# Substitutions in a nanobody against a Thalassolituus methyltransferase

Target, a class I SAM-dependent methyltransferase from Thalassolituus, possibly a single domain: MSEWDAYADQWDSDERVIHYSQQAYQSLTQAINCDGLTILDFGCGTGRLTELLHPQAKRIVAVDSSEKMIGVLAAKNLPKAEPLAIGLNSSNSQPMHNTFDLIVASSVCAFLPDYQASLVLFRQLLKPQGYFVQWDWQKEAGDPAPGFTAEEIQAAFDQCLFKTISLQQAFTMQQGEDEVPVIMGIAQKRDQTGGCL

Starting nanobody: EVQLQASGGGFVQPGGSLRLSCAASGATTRIGIIGWFRQAPGKEREFVSAITTFSTGKHYYADSVKGRFTISRDNSKNTVYLQMNSLRAEDTATYYCAWRDLDIFSREWDYWGQGTQVTVSS

Predicted complex (target, then binder):
């Protein structure tokens, strides 16, 4: 049972979740032509981004470890989407190696146990020249909370043999009276010459 | 709502060790961060350490305690521990645990326990 299961029933009606997913979609499609792509939606939740990409994608594999979140997505009956209740890792992902044109991780990477190990996994799943995109809370160095500085993402992309295409604030979210930035990182798979350092 | 109970404070000599506990109730279905803060008399409250409540467990430490303090949690008891080793006089303070929600995109530490006193003295 995932810690996220308790959030599944109300996720799609939360205005902040709705706004975040719309902004992520807009920023993605302004940067990458998603028509006809085979896409992995990693940590898809209830599949809000999967829904938005579905009309133009060829195929979407949507993974989340929360069975309840995946249940919500499955009930949406999206023919080109393949919802999987799975914690995807190097042990269970080999059939999907070299499969995806695009991997998206919307508000996921900051919650992963080992971000660099996950980037290594994403390289294995991507086709040559495939793209990885992440959106995360942008934070100050030293803030004891999930999120990234731009420098952390840049260093991880470099260490894991991704070419950084873009690394910038994509939008903000309202939190009380404050606007909190969301950083979007776009990386392209480089030719393999070594492992993640 | 979330209620926090800090315990385990006491008197210890320099170089000694103590283990603080923070028991959380009302948080079993919530995703958040449990943090330890401390306040010495006449000083501002300062961050010490924090741990996320989801299974992957991210850990955070203030520079002043890195290598000496270890934060951990026991999910079966819904309890967070702060193991404090190589204690120094400057670690003397009232220690507080606090909760910060992640389920509402909050950046505020909204729930605080009562403090537990740690005194490091010869």
């Amino acid at each position: 049972m995932s810690e996220w299961d308790a959030y599944a029933d109300q996720w799609d009606s939360d205005e902040r979740v709705i706004h975040y997913s719309q902004q992520a979609y807009q920023s993605l499609t302004q940067a990458i032509n998603c028509d006809g792509l085979t896409i992995l939606d990693f940590g898809c939740g209830t599949g809000r981004l999967t829904e938005l990409l579905h009309p133009q994608a060829k195929r979407i594999v949507a993974v989340d470890s929360s069975e309840k979140m995946i249940g919500v997505l499955a009930a949406k009956n999206l023919p080109k989407a393949e919802p999987l209740a799975i914690g995807l890792n190097s042990s269970n992902s080999q059939p999907m190696h070299n499969t995806f044109d695009l991997i998206v991780a919307s508000s996921v990477c900051a919650f992963l146990p080992d971000y660099q190990a996950s980037l290594v996994l994403f390289r294995q799943l991507l086709k040559p020249q495939g793209y990885f995109v992440q959106w995360d809370w942008q934070k100050e160095a030293g803030d004891p909370a999930p999120g990234f500085t731009a420098e952390e993402i840049q260093a991880a992309f470099d260490q894991c043999l991704f070419k950084t295409i873009s690394l910038q604030q994509a939008f903000t979210m309202q939190q009380g009276e404050d606007e909190v930035p969301v950083i979007m990182g776009i990386a392209q798979k480089r030719d393999q010459t070594g492992g993640c350092l | 709502e979330v209620q926090l109970q800090a315990s385990g404070g006491g008197f210890v000599q320099p170089g000694g060790s103590l283990r603080l506990s923070c028991a959380a109730s009302g948080a079993t279905t919530r995703i958040g961060i449990i943090g330890w803060f401390r306040q010495a008399p006449g000083k501002e409250r300062e961050f010490v350490s924090a741990i996320t409540t989801f299974s992957t467990g991210k850990h955070y430490y203030a520079d002043s305690v890195k290598g000496r303090f270890t934060i951990s949690r026991d999910n079966s008891k819904n309890t967070v521990y702060l193991q404090m080793n190589s204690l120094r006089a400057e670690d003397t303070a009232t220690y507080y645990c606090a909760w910060r929600d992640l389920d509402i995109f909050s950046r505020e530490w909204d729930y605080w326990g009562q403090g537990t006193q740690v005194t490091v003295s010869s």

The nanobody's CDR1 meets the target's Glu3, Trp4 and Tyr7, while CDR2 lies against Phe111 to Pro113. CDR3 reaches Tyr7, Arg16 and Trp137, and all three CDRs and the framework contact the target loop from Asp143 to Pro146. Numbering is sequential along each chain, not by an antibody scheme. All structures and binding effects here are computed, not measured.

## I31H/D103G

Q: The binder's Ile31 packs against the target's Glu3, Trp4 and Tyr7, and its Asp103 also touches Tyr7. What happens with histidine and glycine in their places?

A: The pair is predicted to weaken binding, and no reliable pose emerges. A more polar residue at 31 and no side chain at 103 may cover this aromatic patch less well.

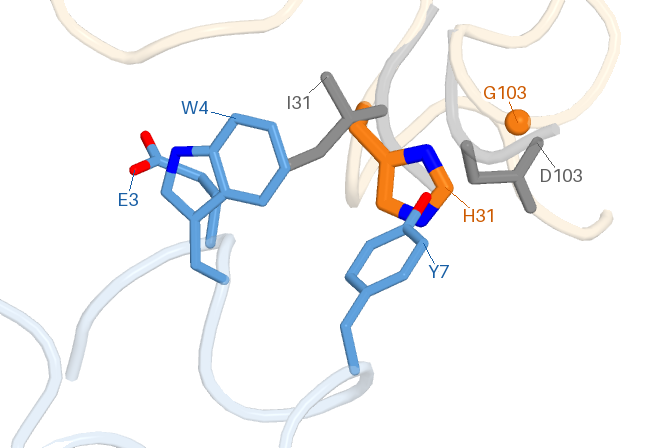
I31H/D103G laid onto the earlier pose near Glu3, Trp4 and Tyr7, with old side chains gray, new ones orange and target residues blue. Dashes in these pictures mark polar contacts in a single prediction; the text goes by what most predictions agree on, which may be fewer bonds.

## L102Y/I104V

Q: In CDR3, Leu102 rests on the target's Pro146, and Ile104 grazes its Arg16. How do tyrosine and valine compare?

A: This design is a poorer predicted binder, with an uncertain placement. Tyrosine may crowd the site, or valine may offer too little surface.

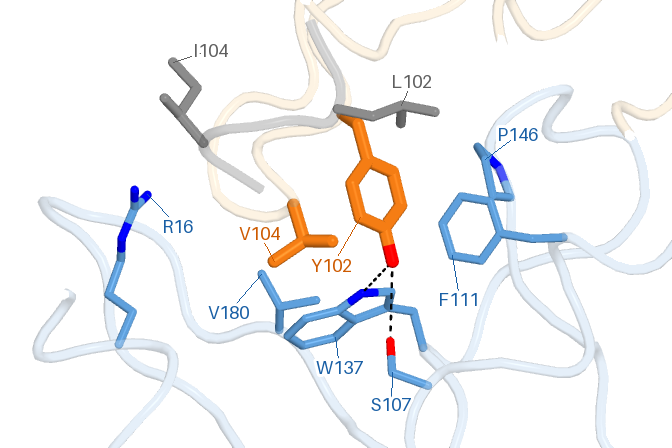
L102Y/I104V with target residues including Arg16, Phe111, Trp137 and Pro146.

## D103V

Q: The binder's Asp103 holds a carboxylate against the target's Tyr7. What does valine do there?

A: It is predicted to strengthen binding greatly, and D103V is carried forward. Val103 packs against the target's Trp4, Tyr7 and Trp11. These rings probably suit a nonpolar side chain better than a charge that is costly to remove from water. The binder's Ile31, Tyr60 and Arg107 also gain contacts with the target's Phe111, Pro146 and Val180, respectively.

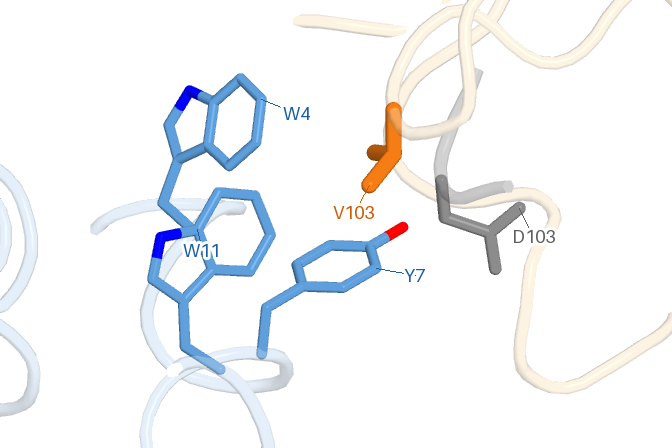
D103V with the target's Trp4, Tyr7 and Trp11.

## I33V/K58S

Q: The binder's Ile33 touches the target's Ala145, and its Lys58 hydrogen-bonds to the backbone of Ala110 and Leu112. What if both are shortened?

A: The result is a much poorer predicted binder that cannot be placed with confidence. Serine probably cannot span the distance that lysine does, though the smaller valine may also contribute.

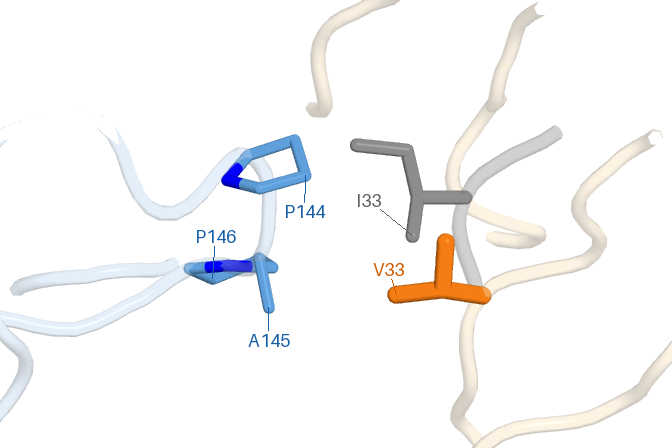
I33V with the target's Pro144, Ala145 and Pro146.

## T52R/F54D

Q: In CDR2, Thr52 packs on the target's Pro146, and Phe54 on its Phe111. What is the effect of two charged replacements?

A: They are predicted to be deleterious. Arg52 keeps the Pro146 contact and hydrogen-bonds to the target's Ala110 backbone, but Asp54 only brushes Phe111 and Glu3. Neighboring contacts shift, with both gains and losses. Trading an aromatic contact for an acid near Glu3 is a plausible cost.

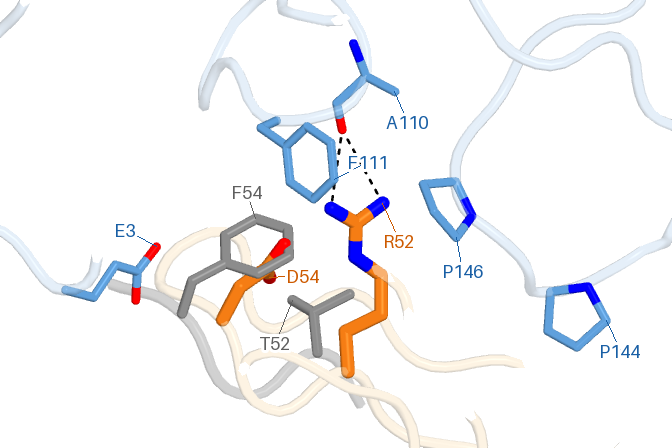
T52R/F54D with the target's Glu3, Ala110, Phe111, Pro144 and Pro146.

## I104F/F105Y

Q: The binder's Ile104 lies against the target's Arg16, and its Phe105 against Trp137. How do phenylalanine and tyrosine fare?

A: Together they are predicted to be beneficial, and both join D103V in the best design so far. Phe104 packs against the target's Trp11, Asp14, Arg16 and Val17, and its backbone hydrogen-bonds to Gln175. Tyr105 keeps Trp137, adds Val180 and hydrogen-bonds to Asp143. Either the broader ring or the added hydroxyl could explain the gain.

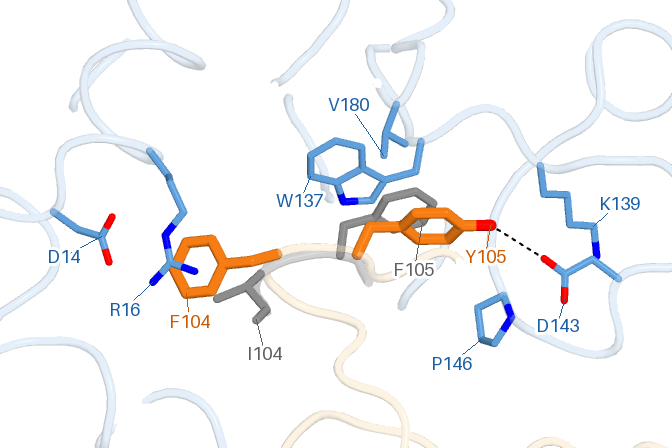
I104F/F105Y with target residues including Asp14, Arg16, Trp137, Asp143 and Val180.

## T29G/S106T

Q: Neither Thr29 in CDR1 nor Ser106 in CDR3 touches the target consistently. Do glycine and threonine make a difference?

A: The pair is predicted to be neutral and is not kept. Gly29 skims the target's Glu3, Ala6 and Tyr7, and Thr106 skims Gln175, Asp178 and Val180. The binder gains a backbone hydrogen bond at Arg107 and loses one at Phe104. Both substituted positions appear peripheral.

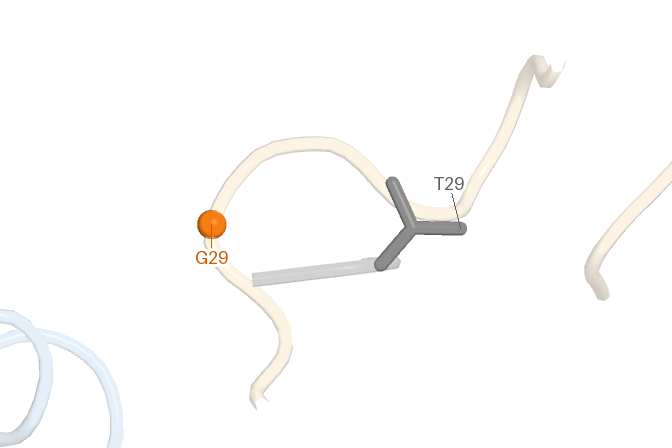
T29G, with the old binder laid onto the new pose and no target residue near enough to draw.

## L102I/F104Y

Q: The binder's Leu102 now contacts the target's Phe111 and Pro146, while its Phe104 covers Trp11, Asp14, Arg16 and Val17. What do isoleucine and tyrosine change?

A: Predicted binding stays about level, so neither is adopted. Ile102 keeps both partners. Tyr104 gains a hydrogen bond to Asp14 but loses Trp11 and Val17, so the polar gain may simply offset the lost packing.

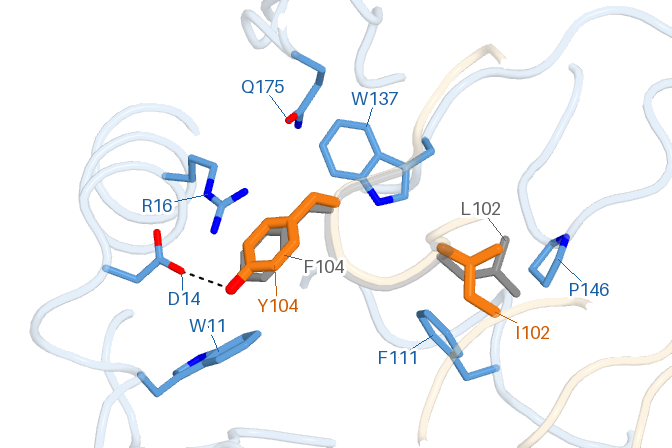
L102I/F104Y with target residues including Trp11, Asp14, Arg16, Phe111 and Pro146.

## F104D/Y105D

Q: The binder's Phe104 and Tyr105 cover target residues including Trp11, Arg16, Trp137 and Val180. What happens when both become aspartate?

A: The pair is predicted to be strongly deleterious, leaving no dependable pose. Although Arg16 offers a positive charge, two short acids probably sacrifice much nonpolar packing and may be repelled by the target's Asp14 and Asp143.

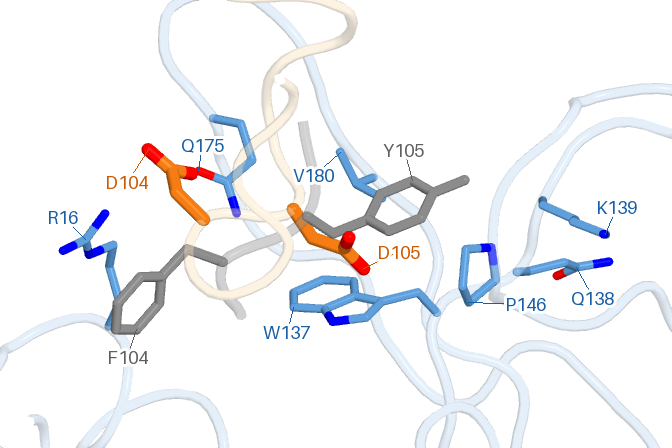
F104D/Y105D laid onto the earlier pose, with target residues including Arg16, Trp137, Gln175 and Val180.

## S55W/R100N

Q: The binder's Ser55 makes a backbone hydrogen bond with the target's Glu3, and its Arg100 forms a salt bridge with Asp143. How does the design respond to tryptophan and asparagine?

A: It is a far poorer predicted binder, and its pose is uncertain. Asparagine cannot form the salt bridge, and tryptophan may be too bulky at 55. Either could be responsible.

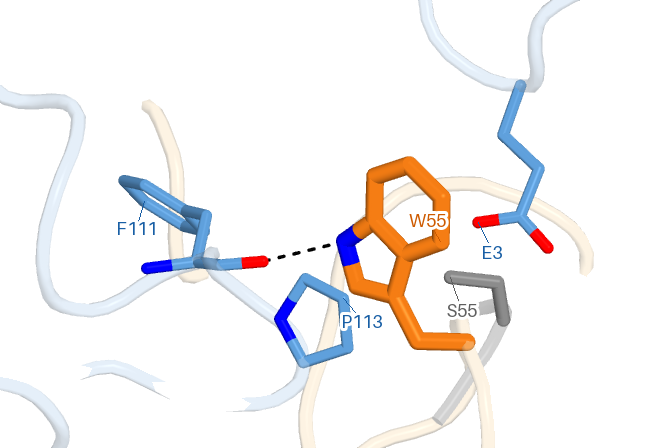
S55W with the target's Glu3, Phe111 and Pro113.

## S106T

Q: The binder's Ser106 has no steady partner on the target. What does threonine do on its own?

A: It is predicted to be neutral, and serine stays. Thr106 finds no steady partner either, so its extra methyl group seems to matter little. Nearby, the binder's Phe104 loses its backbone bond to Gln175 and its Arg107 leaves Val180, while its Glu108 moves away from the like-charged Asp178.

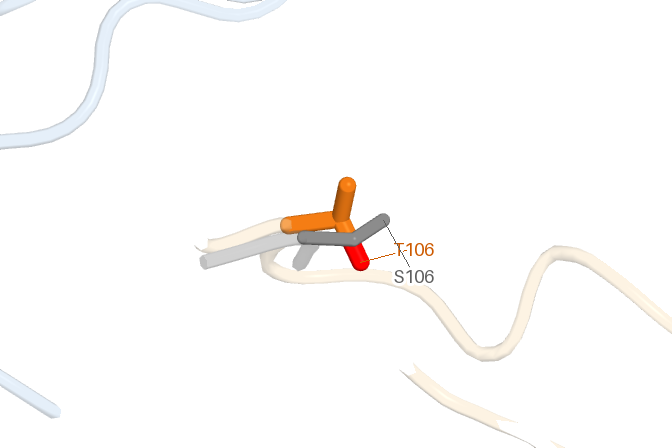
S106T, with no target residue near enough to draw.

## K58R/R107L

Q: The binder's Lys58 hydrogen-bonds to the target's Ala110 backbone, and its Arg107 packs on Val180 and Pro181. How do arginine and leucine compare?

A: Predicted binding is essentially unchanged, and the pair is not retained. Arg58 preserves the hydrogen bond, and Leu107 packs on Asp178 and Val180. The binder's Tyr105 switches its hydrogen bond from Asp143 to the Pro146 backbone. Each replacement seems able to do a similar job.

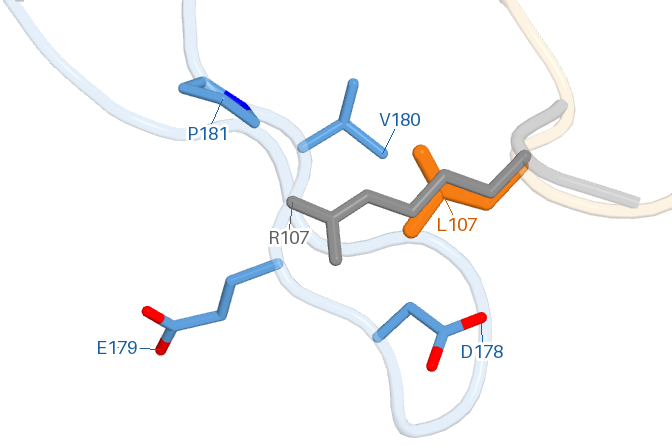
R107L with the target's Asp178, Glu179, Val180 and Pro181.

## F104W/Y105P

Q: The binder's Phe104 sits against the target's Trp11, Asp14, Arg16 and Val17, while its Tyr105 contacts Trp137, Val180 and Asp143. What follows from tryptophan and proline?

A: They are predicted to strengthen binding, and both are carried forward. Trp104 keeps Arg16 and Val17 and now packs on Tyr20, Trp137 and Gln175, giving up Trp11, Asp14 and the backbone bond to Gln175. Pro105 touches only Trp137, and the binder's Arg107 gains a backbone hydrogen bond to Asp178. The larger ring may fill the site better and proline may stiffen CDR3, but their effects cannot be separated.

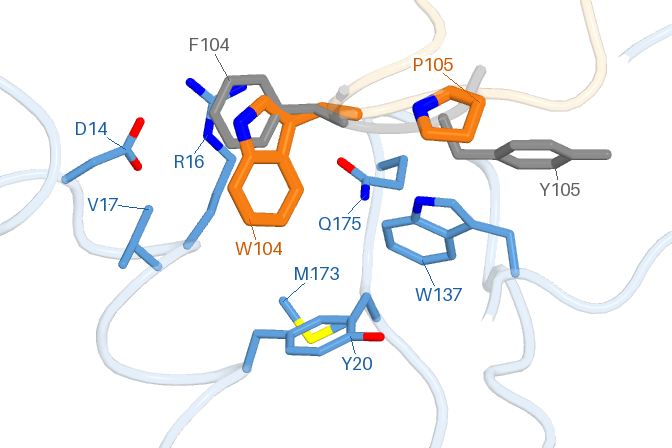
F104W/Y105P with target residues including Arg16, Val17, Tyr20, Trp137 and Gln175.

## R100Q/V103T

Q: The binder's Arg100 pairs with the target's Asp143, and its Val103 packs on Trp4, Tyr7 and Trp11. What do glutamine and threonine do?

A: They are predicted to weaken binding sharply. Gln100 loses the salt bridge and merely grazes Ala145. Thr103 keeps Trp11 and a backbone hydrogen bond to Trp137, but loses Trp4 and Tyr7. Both the missing charge and a hydroxyl in the aromatic patch are plausible causes.

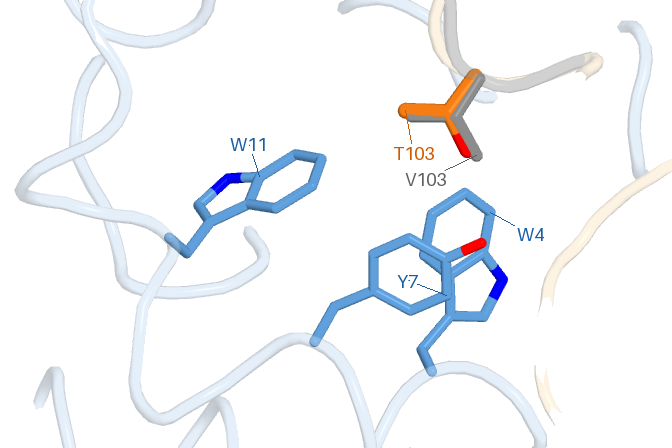
V103T with the target's Trp4, Tyr7 and Trp11.

## I33F/S106A

Q: The binder's Ile33 touches the target's Ala145, and its Ser106 lightly brushes Gln175, Asp178 and Val180. How do phenylalanine and alanine fare?

A: This design is a poorer predicted binder. Ala106 keeps the same faint contacts, and Phe33 spreads across Pro144, Ala145 and Pro146. However, the binder's Tyr60 loses Ala145 and its Lys58 loses a hydrogen bond to the Leu112 backbone, suggesting that the ring displaces its neighbors.

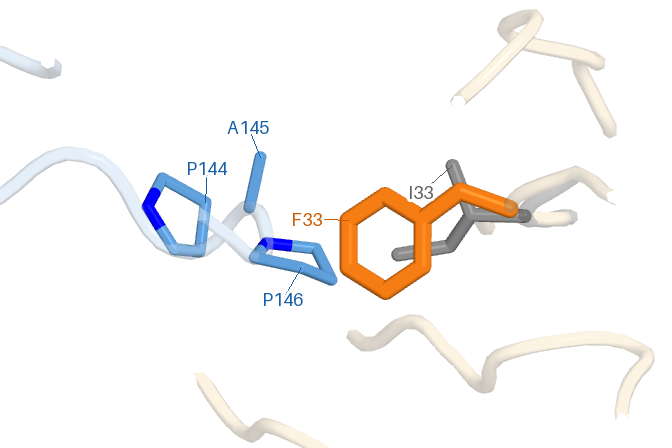
I33F with the target's Pro144, Ala145 and Pro146.

## D103V/I104W/F105P

The best design overall carries these three CDR3 substitutions. It is a far better predicted binder than the starting nanobody, and its interface is modelled with confidence.

Final nanobody: EVQLQASGGGFVQPGGSLRLSCAASGATTRIGIIGWFRQAPGKEREFVSAITTFSTGKHYYADSVKGRFTISRDNSKNTVYLQMNSLRAEDTATYYCAWRDLVWPSREWDYWGQGTQVTVSS

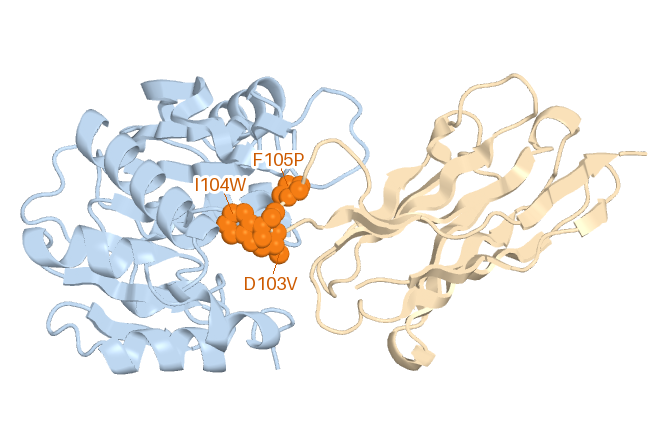
The final complex, with the target pale blue, the binder pale orange and the substituted side chains as orange spheres.

## What this target wants from a binder

The predictions favor a nonpolar valine at binder position 103, against the target's Trp4, Tyr7 and Trp11. This is the only gain traced to a single substitution. They also favor a large aromatic at 104, best as tryptophan reaching Tyr20 and Trp137, paired with proline at 105.

Evidence from paired substitutions supports keeping the binder's Arg100 for the salt bridge to Asp143, and a long basic residue at 58 for the target backbone around Ala110 to Leu112. It also supports isoleucine at 31 and 33, phenylalanine at 54, and leucine or isoleucine at 102 for packing. Positions 29, 106 and 107 appear more tolerant.

The predictions argue against aspartate at 103 and, less conclusively, against acids at 54, 104 and 105, a neutral amide at 100, and bulky rings at 33, 55 and 102.